The target was an NlpC/P60 family protein from Desulfovibrionaceae.

Target sequence: MPPAWVNGYVGVPYLEEGRTASGCDCYGLVRLVQWQERGIAMPELSHLAYRKRATPEERIALGESIKAYDAAAVGWTLLQPGEPMREFDVIWLRHGGPIHFGVAIDRRTMLHVEEGADAVLERLDTVQWKNRILGVYRHA

Starting nanobody, numbered sequentially along the chain: QVQLVESGGGLVQVGGSLRLSCVVSGSLFSRAILGWYRQAPGKRREMVADIFPNGATVYAGSVKGRFTISRDNAKKTSYLQMNNVKPEDTGVYYCRLEVFPSYWGQGTQVTVSS

Here is the predicted structure of the unmutated complex.
């Protein structure tokens, strides 16, 4: 059974660059969950190229900004291959663009939102998703 | 109510130093990421530095080695120490409290003159 907190997020509408409970993009939903459920602040990263509207100059600046952030230094551990996911892990995926994000609710299911849909639960151990996971991050 | 008040901006000569301060009201300070951003005329607002609750820091490449961000949780204050300033450091500097949603200060002008 999904954790009770999940009910507050299923159905949150997609909004490009959205960072509120009235509308989130994929990373915005992750930030919302981590803050509301755990009190963990995540960098807004609104300057990342995953928005797909950056100029060449903005993409160069974005690359420099990504290199400046080190997940481990800021409290997030990249899981080793084969390590099982658990509730609240942040999942980085290839989907619909160069970067997509979701929040694990258990070892095989994520909460996420994508363009054209409201936030939903998706099983990650399916053919649709199992080869799209680029990394899984856990807060200490 | 969250409010951020920047101070310490002004005129500084090339190669000089300036310290910006941002006092934050409310209870969110200790769990937040504190940031400094800047905006030069005709340009987009850009990240300068972030400091995380665990003390880890992140800097834009253009300021690394010259600027230092710090935080004092007891005073609910974030600092940006600007050393060896260059003309391209001129702009309005904004303090940011990164929680959900993020909050911004009103900005403080820094002008680097030769």
């Amino acid at each position: 059974m999904p954790p009770a907190w999940v009910n507050g997020y299923v159905g949150v509408p997609y909004l490009e660059e959205g960072r509120t409970a009235s509308g989130c993009d994929c990373y915005g939903l992750v930030r919302l969950v981590q803050w509301q459920e755990r009190g963990i602040a995540m960098p807004e990263l609104s300057h990342l190229a995953y928005r797909k509207r950056a100029t060449p100059e903005e993409r160069i600046a974005l690359g420099e900004s990504i290199k400046a952030y080190d997940a481990a230094a800021v409290g997030w551990t990249l899981l080793q291959p084969g390590e099982p996911m658990r509730e609240f892990d942040v999942i980085w995926l290839r989907h619909g663009g160069p970067i997509h994000f979701g929040v694990a609710i258990d070892r095989r299911t994520m909460l996420h939102v994508e363009e054209g849909a409201d936030a939903v639960l998706e099983r990650l151990d399916t053919v649709q998703w199992k080869n799209r996971i680029l990394g899984v991050y856990r807060h200490a | 109510q969250v409010q951020l008040v920047e101070s310490g901006g002004g005129l500084v000569q090339v190669g000089g130093s300036l310290r910006l301060s941002c006092v934050v009201s409310g209870s969110l300070f200790s769990r937040a990421i504190l940031g400094w951003y800047r905006q030069a005329p005709g340009k987009r607002r850009e990240m300068v530095a972030d400091i995380f609750p665990n003390g880890a820091t992140v800097y834009a490449g253009s300021v690394k080695g010259r600027f230092t961000i710090s935080r004092d949780n007891a005073k609910k204050t974030s600092y940006l120490q600007m050393n060896n300033v260059k003309p391209e450091d001129t702009g309005v500097y904004y303090c940011r409290l990164e929680v959900f949603p993020s909050y911004w200060g009103q900005g403080t002008q820094v002008t680097v003159s030769s």

All structures and effects on binding described here were computational predictions, not measurements.

## Round 1: position 28

The starting design, which served as the first reference, was mutated from L to I at position 28 in CDR1, where leucine lay against target W35. Predicted binding with this mutation held about level, and the reference was unchanged. Isoleucine also touched W35, consistent with its similar size and hydrophobicity.

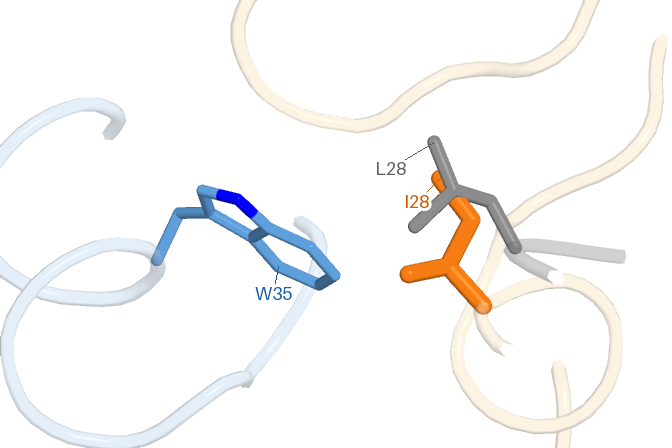
L to I at position 28 near target W35, with the old side chain gray, the new one orange and the target blue. Only one of the repeated predictions is pictured each time, with dashes for its possible hydrogen bonds; the text follows the consensus of the predictions, so the two can differ.

## Round 2: position 98

E to Q at position 98 altered a CDR3 residue that hydrogen-bonded to the backbone of target E44. Predicted binding went up, and the variant became the reference. Glutamine kept the bond and added contact with target P43. Removing a negative charge beside the acidic E44 probably helped.

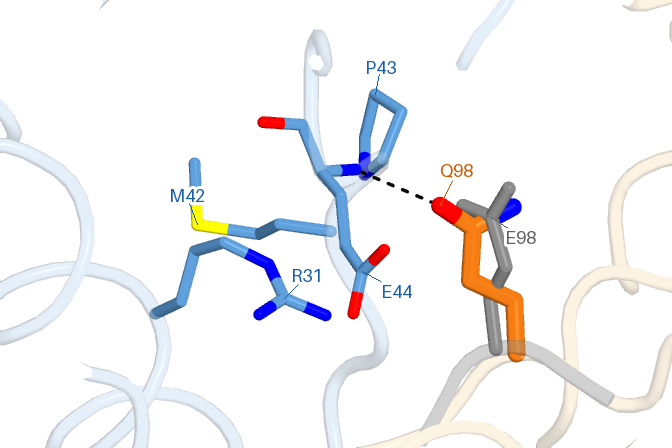
E to Q at position 98, with target R31, M42, P43 and E44.

## Round 3: position 100

F to S at position 100 removed a CDR3 ring that rested against target R19, R31, L32 and W35. Relative to the reference, the modelled interaction was neither clearly stronger nor weaker, and F100 was retained. Serine touched only W35, so the ring's broad contact appeared surprisingly dispensable.

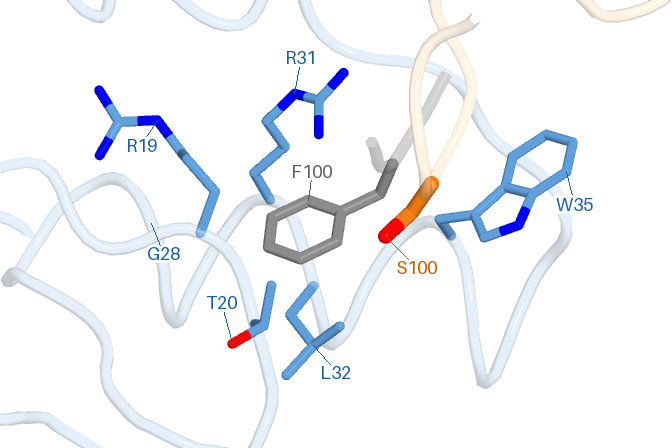
F to S at position 100, with target R19, R31, L32 and W35 among the residues drawn.

## Round 4: position 33

I to G at position 33 deleted a CDR1 side chain that covered target A41, M42 and P43. The direction of predicted binding was sharply downward, and I33 was kept. The variant could not be placed reliably on the target. Glycine probably left a gap over this nonpolar stretch and may also have loosened the binder's backbone.

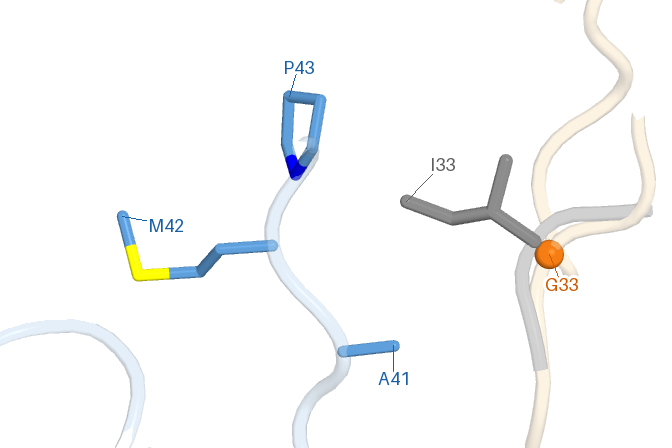
I to G at position 33, overlaid on the earlier design's pose, with target A41, M42 and P43.

## Round 5: position 58

The next mutation was V to L at position 58 in CDR2, where valine sat against target A68 and Y69. Computed affinity was lowered relative to the reference, so V58 stayed. Leucine reached Y69 but no longer A68, suggesting that a compact, branched side chain fitted this surface better.

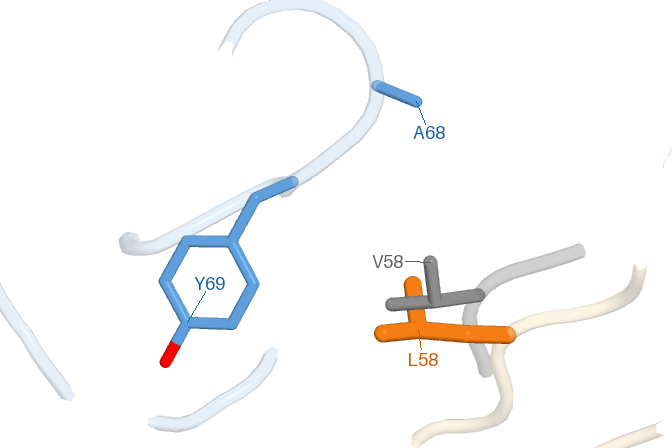
V to L at position 58, with target A68 and Y69.

## Round 6: position 34

L to I at position 34 changed a CDR1 residue with no consistent target contact. Predicted binding with this mutation improved, and it was carried forward alongside Q98. Isoleucine likewise made no consistent contact, but binder S102 now lay against target E44. The effect was presumably indirect, perhaps through internal packing that repositioned CDR3.

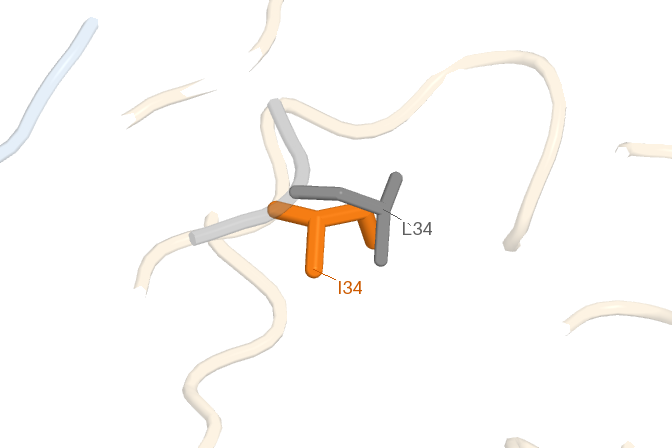
L to I at position 34, with no target residue near enough to draw.

## Round 7: position 98

Q to N at position 98 shortened a side chain that touched target E44 and hydrogen-bonded to its backbone. Predicted binding went down steeply, and Q98 was retained. Asparagine bonded instead to target R31 and the backbone of target M42. Binder S102 lost its hold on E44, and binder R96 came close to the like-charged target R31. The shorter amide apparently favored a poorer arrangement of the loop.

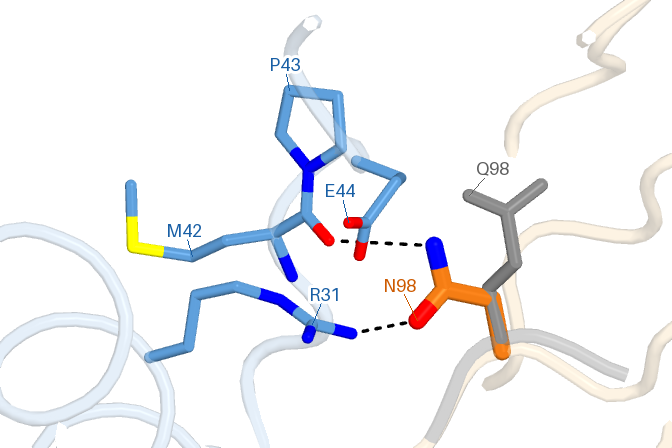
Q to N at position 98, with target R31, M42, P43 and E44.

## Round 8: position 50

D to Y at position 50 replaced a CDR2 residue that contacted and hydrogen-bonded to target Y69. Relative to the reference, this made the modelled interaction far weaker, and D50 was kept. No dependable binding geometry emerged. A bulky ring probably could not fit where the small carboxylate had met Y69.

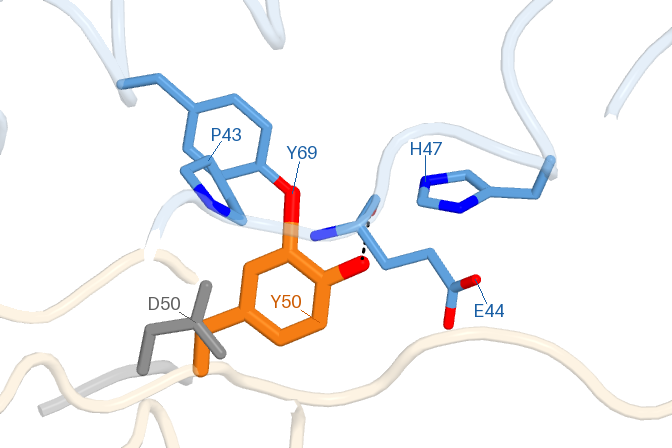
D to Y at position 50, with target P43, E44, H47 and Y69.

## Round 9: position 100

F to R at position 100 exchanged the ring lying against target R19, T20, R31, L32 and W35. Predicted binding moved strongly downward, leaving the reference as it was. The complex had no trustworthy pose. Since serine had been tolerated, the likelier cause was a positive charge introduced near target R19 and R31, rather than loss of the ring.

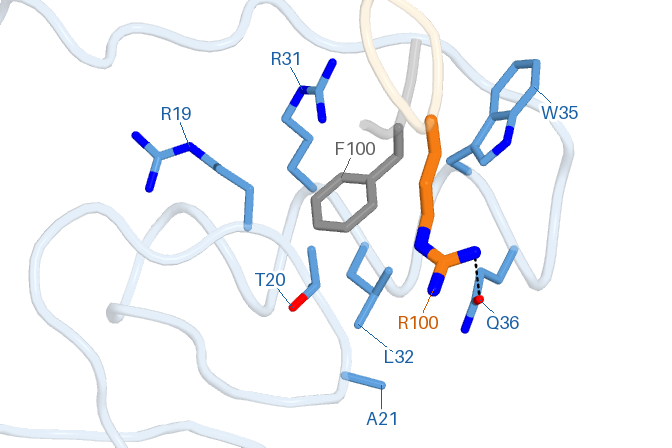
F to R at position 100, with target R19, T20, R31, L32 and W35 among the residues drawn.

## Round 10: position 98

Q to M at position 98 replaced the amide residue that contacted target E44 and bonded to its backbone. The computed affinity was greatly lowered, and Q98 again stayed. The variant's placement on the target was uncertain. Methionine has roughly glutamine's length but cannot donate a side-chain hydrogen bond, suggesting that reach alone was insufficient.

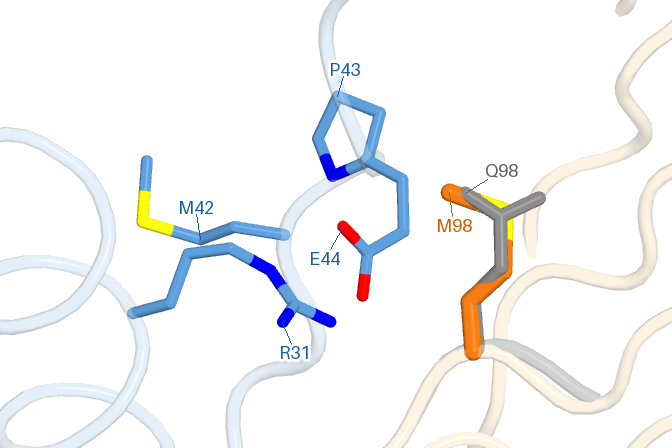
Q to M at position 98, overlaid on the earlier design's pose, with target R31, M42, P43 and E44.

## Round 11: position 58

V to K at position 58 put a long, charged side chain where valine met target A68 and Y69. Predicted binding with this mutation worsened, and it was dropped. Lysine touched Y69 and bonded to its backbone, but A68 contact disappeared, as did the bond from binder D50 to Y69 and the packing of binder S102 against target E44. As with leucine, extra length seemed to fit poorly.

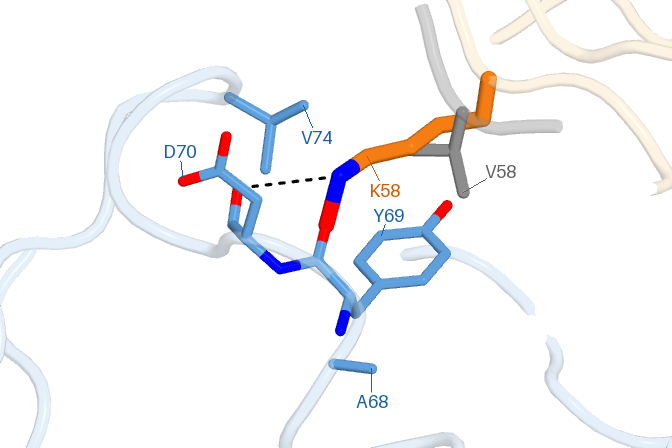
V to K at position 58, with target A68, Y69, D70 and V74.

## Round 12: position 31

R to I at position 31 altered the binder's CDR1 arginine, which lay against target W35. Predicted binding fell markedly, and the arginine was kept. Isoleucine still touched W35, but binder L28, I33 and F52 lost target W35, A41 and V74, respectively, while CDR2 gained contacts with target A72 and, through N54, with V74. Arginine's long, flat-tipped side chain may have been needed to seat the binder against the tryptophan.

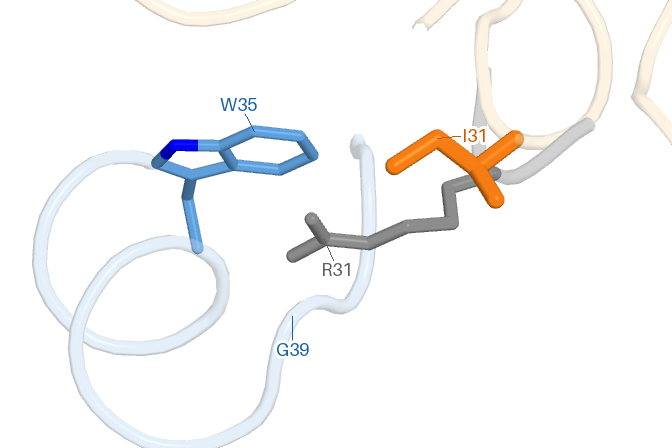
R to I at binder position 31, with target W35 and G39.

## Round 13: position 59

Y to W at position 59 enlarged a CDR2 residue that had no lasting contact with the target. The modelled interaction was about as strong as the reference's, and Y59 remained. Tryptophan also stayed clear of the interface, which probably explained the lack of effect.

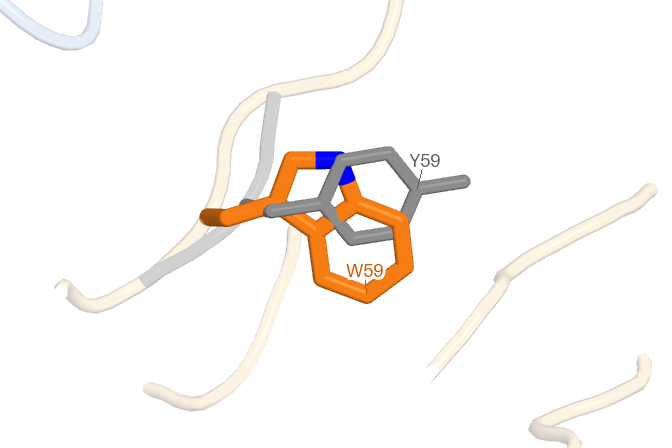
Y to W at position 59, with no target residue close enough to show.

## Round 14: position 102

S to Y at position 102 replaced a CDR3 serine that touched and hydrogen-bonded to target E44. The predicted change in binding was large and downward, so S102 was retained. Tyrosine touched E44 without the bond, and binder R96 and Q98 no longer packed against that residue. The backbone bond to target R31 passed from binder V99 to Q98, suggesting that the ring had displaced the loop.

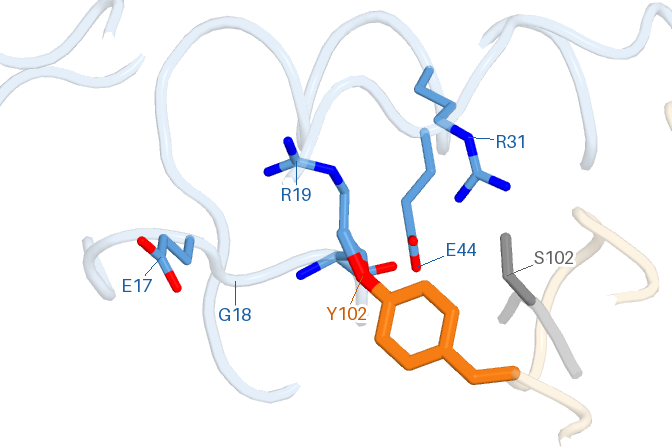
S to Y at position 102, with target E17, G18, R19, R31 and E44.

## Round 15: position 98

Q to D at position 98 put a short acid in place of the glutamine that lay against target E44 and bonded to its backbone. Expected affinity was lowered substantially, and the reference stood. Aspartate kept the backbone bond but not the packing, and binder S102 lost its contacts with E44. It probably combined asparagine's short reach with glutamate's unfavorable charge.

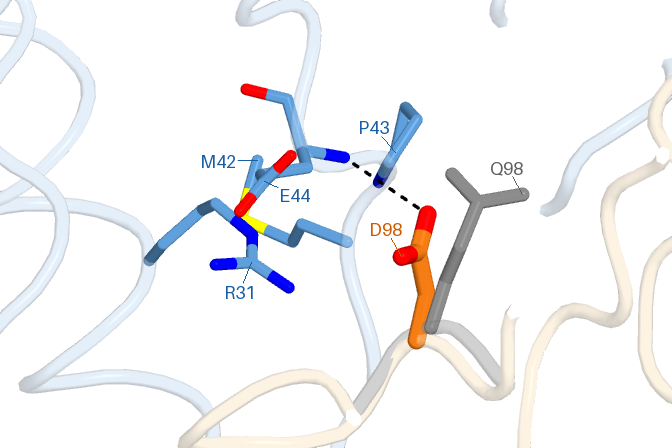
Q to D at position 98, with target R31, M42, P43 and E44.

## Round 16: position 28

L to V at position 28 trimmed the leucine that touched target W35. Predicted binding with this mutation held roughly steady, and L28 was kept. Valine made no regular target contact, while binder R31 gained a bond to the backbone of target G39. Together with the isoleucine result, this suggested that position 28 contributed little.

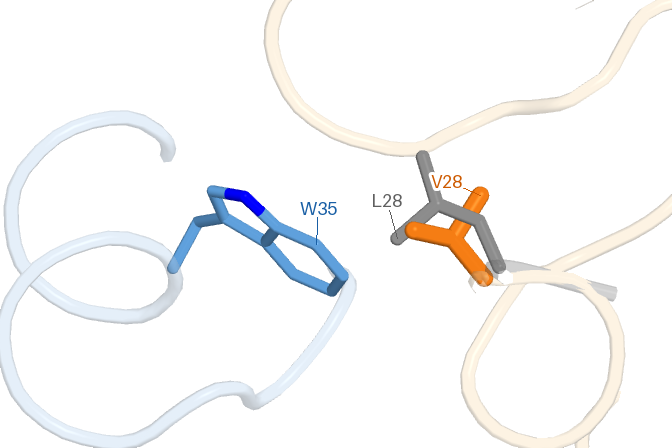
L to V at position 28, with target W35.

## Round 17: position 96

R to N at position 96 removed a CDR3 arginine that lay against target E44 and formed a salt bridge with it. Predicted binding went up, and the variant became the reference. Asparagine only grazed E44, but the binder's framework gained contacts: Y37 with target H47, W104 with target E44, and R44 in a salt bridge with target E17. The smaller residue may have let the framework settle closer, outweighing the lost charge pair.

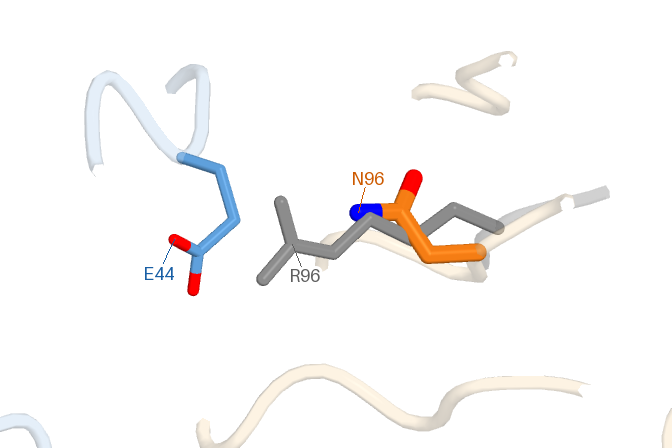
R to N at position 96, with target E44.

## Round 18: position 98

Q to E at position 98 restored the original acid where glutamine touched target P43 and E44 and bonded to the E44 backbone. Relative to the reference, the modelled interaction was weaker, and Q98 was retained. Glutamate kept the E44 contacts but lost P43. Binder D50 gained packing against target Y69, while binder A56 lost target V74. The neutral amide thus still seemed preferable without R96.

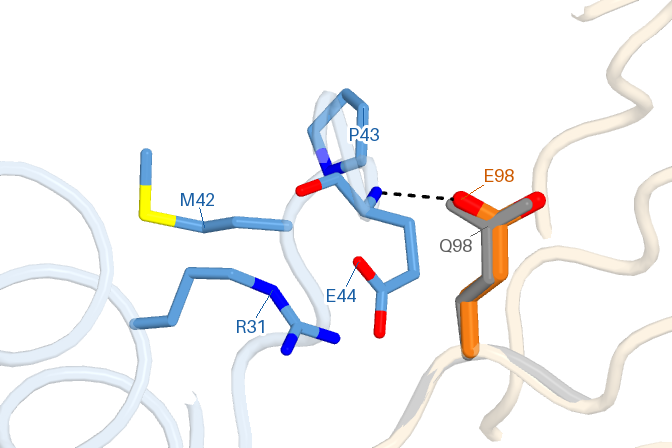
Q to E at position 98, with target R31, M42, P43 and E44.

## Final design and interface preferences

The best design came from round 17 and carried E to Q at position 98, L to I at position 34 and R to N at position 96. It was predicted to bind far better than the start, with a confidently modelled interface.

Final sequence: QVQLVESGGGLVQVGGSLRLSCVVSGSLFSRAIIGWYRQAPGKRREMVADIFPNGATVYAGSVKGRFTISRDNAKKTSYLQMNNVKPEDTGVYYCNLQVFPSYWGQGTQVTVSS

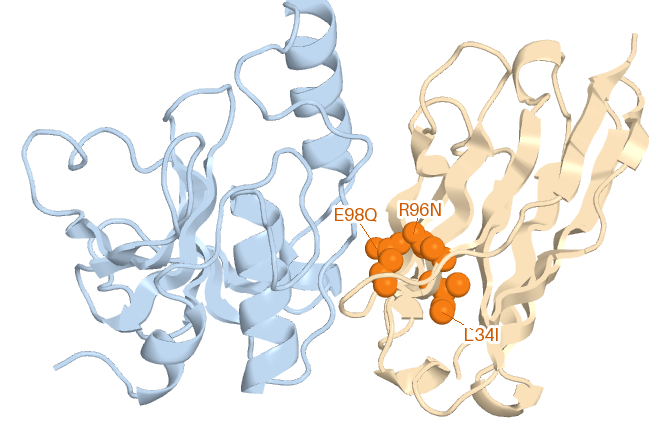
The final complex, with the target pale blue, the binder pale orange and the side chains that differ from the start as orange spheres.

The predictions favored an interface centered on target A41 to E44, with hydrophobic binder I33 covering A41 to P43, a full-length neutral amide at position 98 reaching the E44 backbone, and small, polar S102 bonding to E44. Asparagine was preferred to arginine at position 96, and isoleucine to leucine at position 34, both probably for indirect reasons. On the flanks, they favored binder R31 against target W35, and small D50 and compact V58 against target Y69. Binder F52, N54 and V99 and the framework contacts also contributed to the modelled interface but were not varied.

Positions 28 and 59 tolerated the substitutions tried, and position 100 accepted serine. The predictions argued against glycine at position 33, isoleucine at 31, bulky rings at 50 or 102, longer side chains at 58, a shorter, acidic or nonpolar residue at 98, and a positive charge at 100 beside the target's arginines.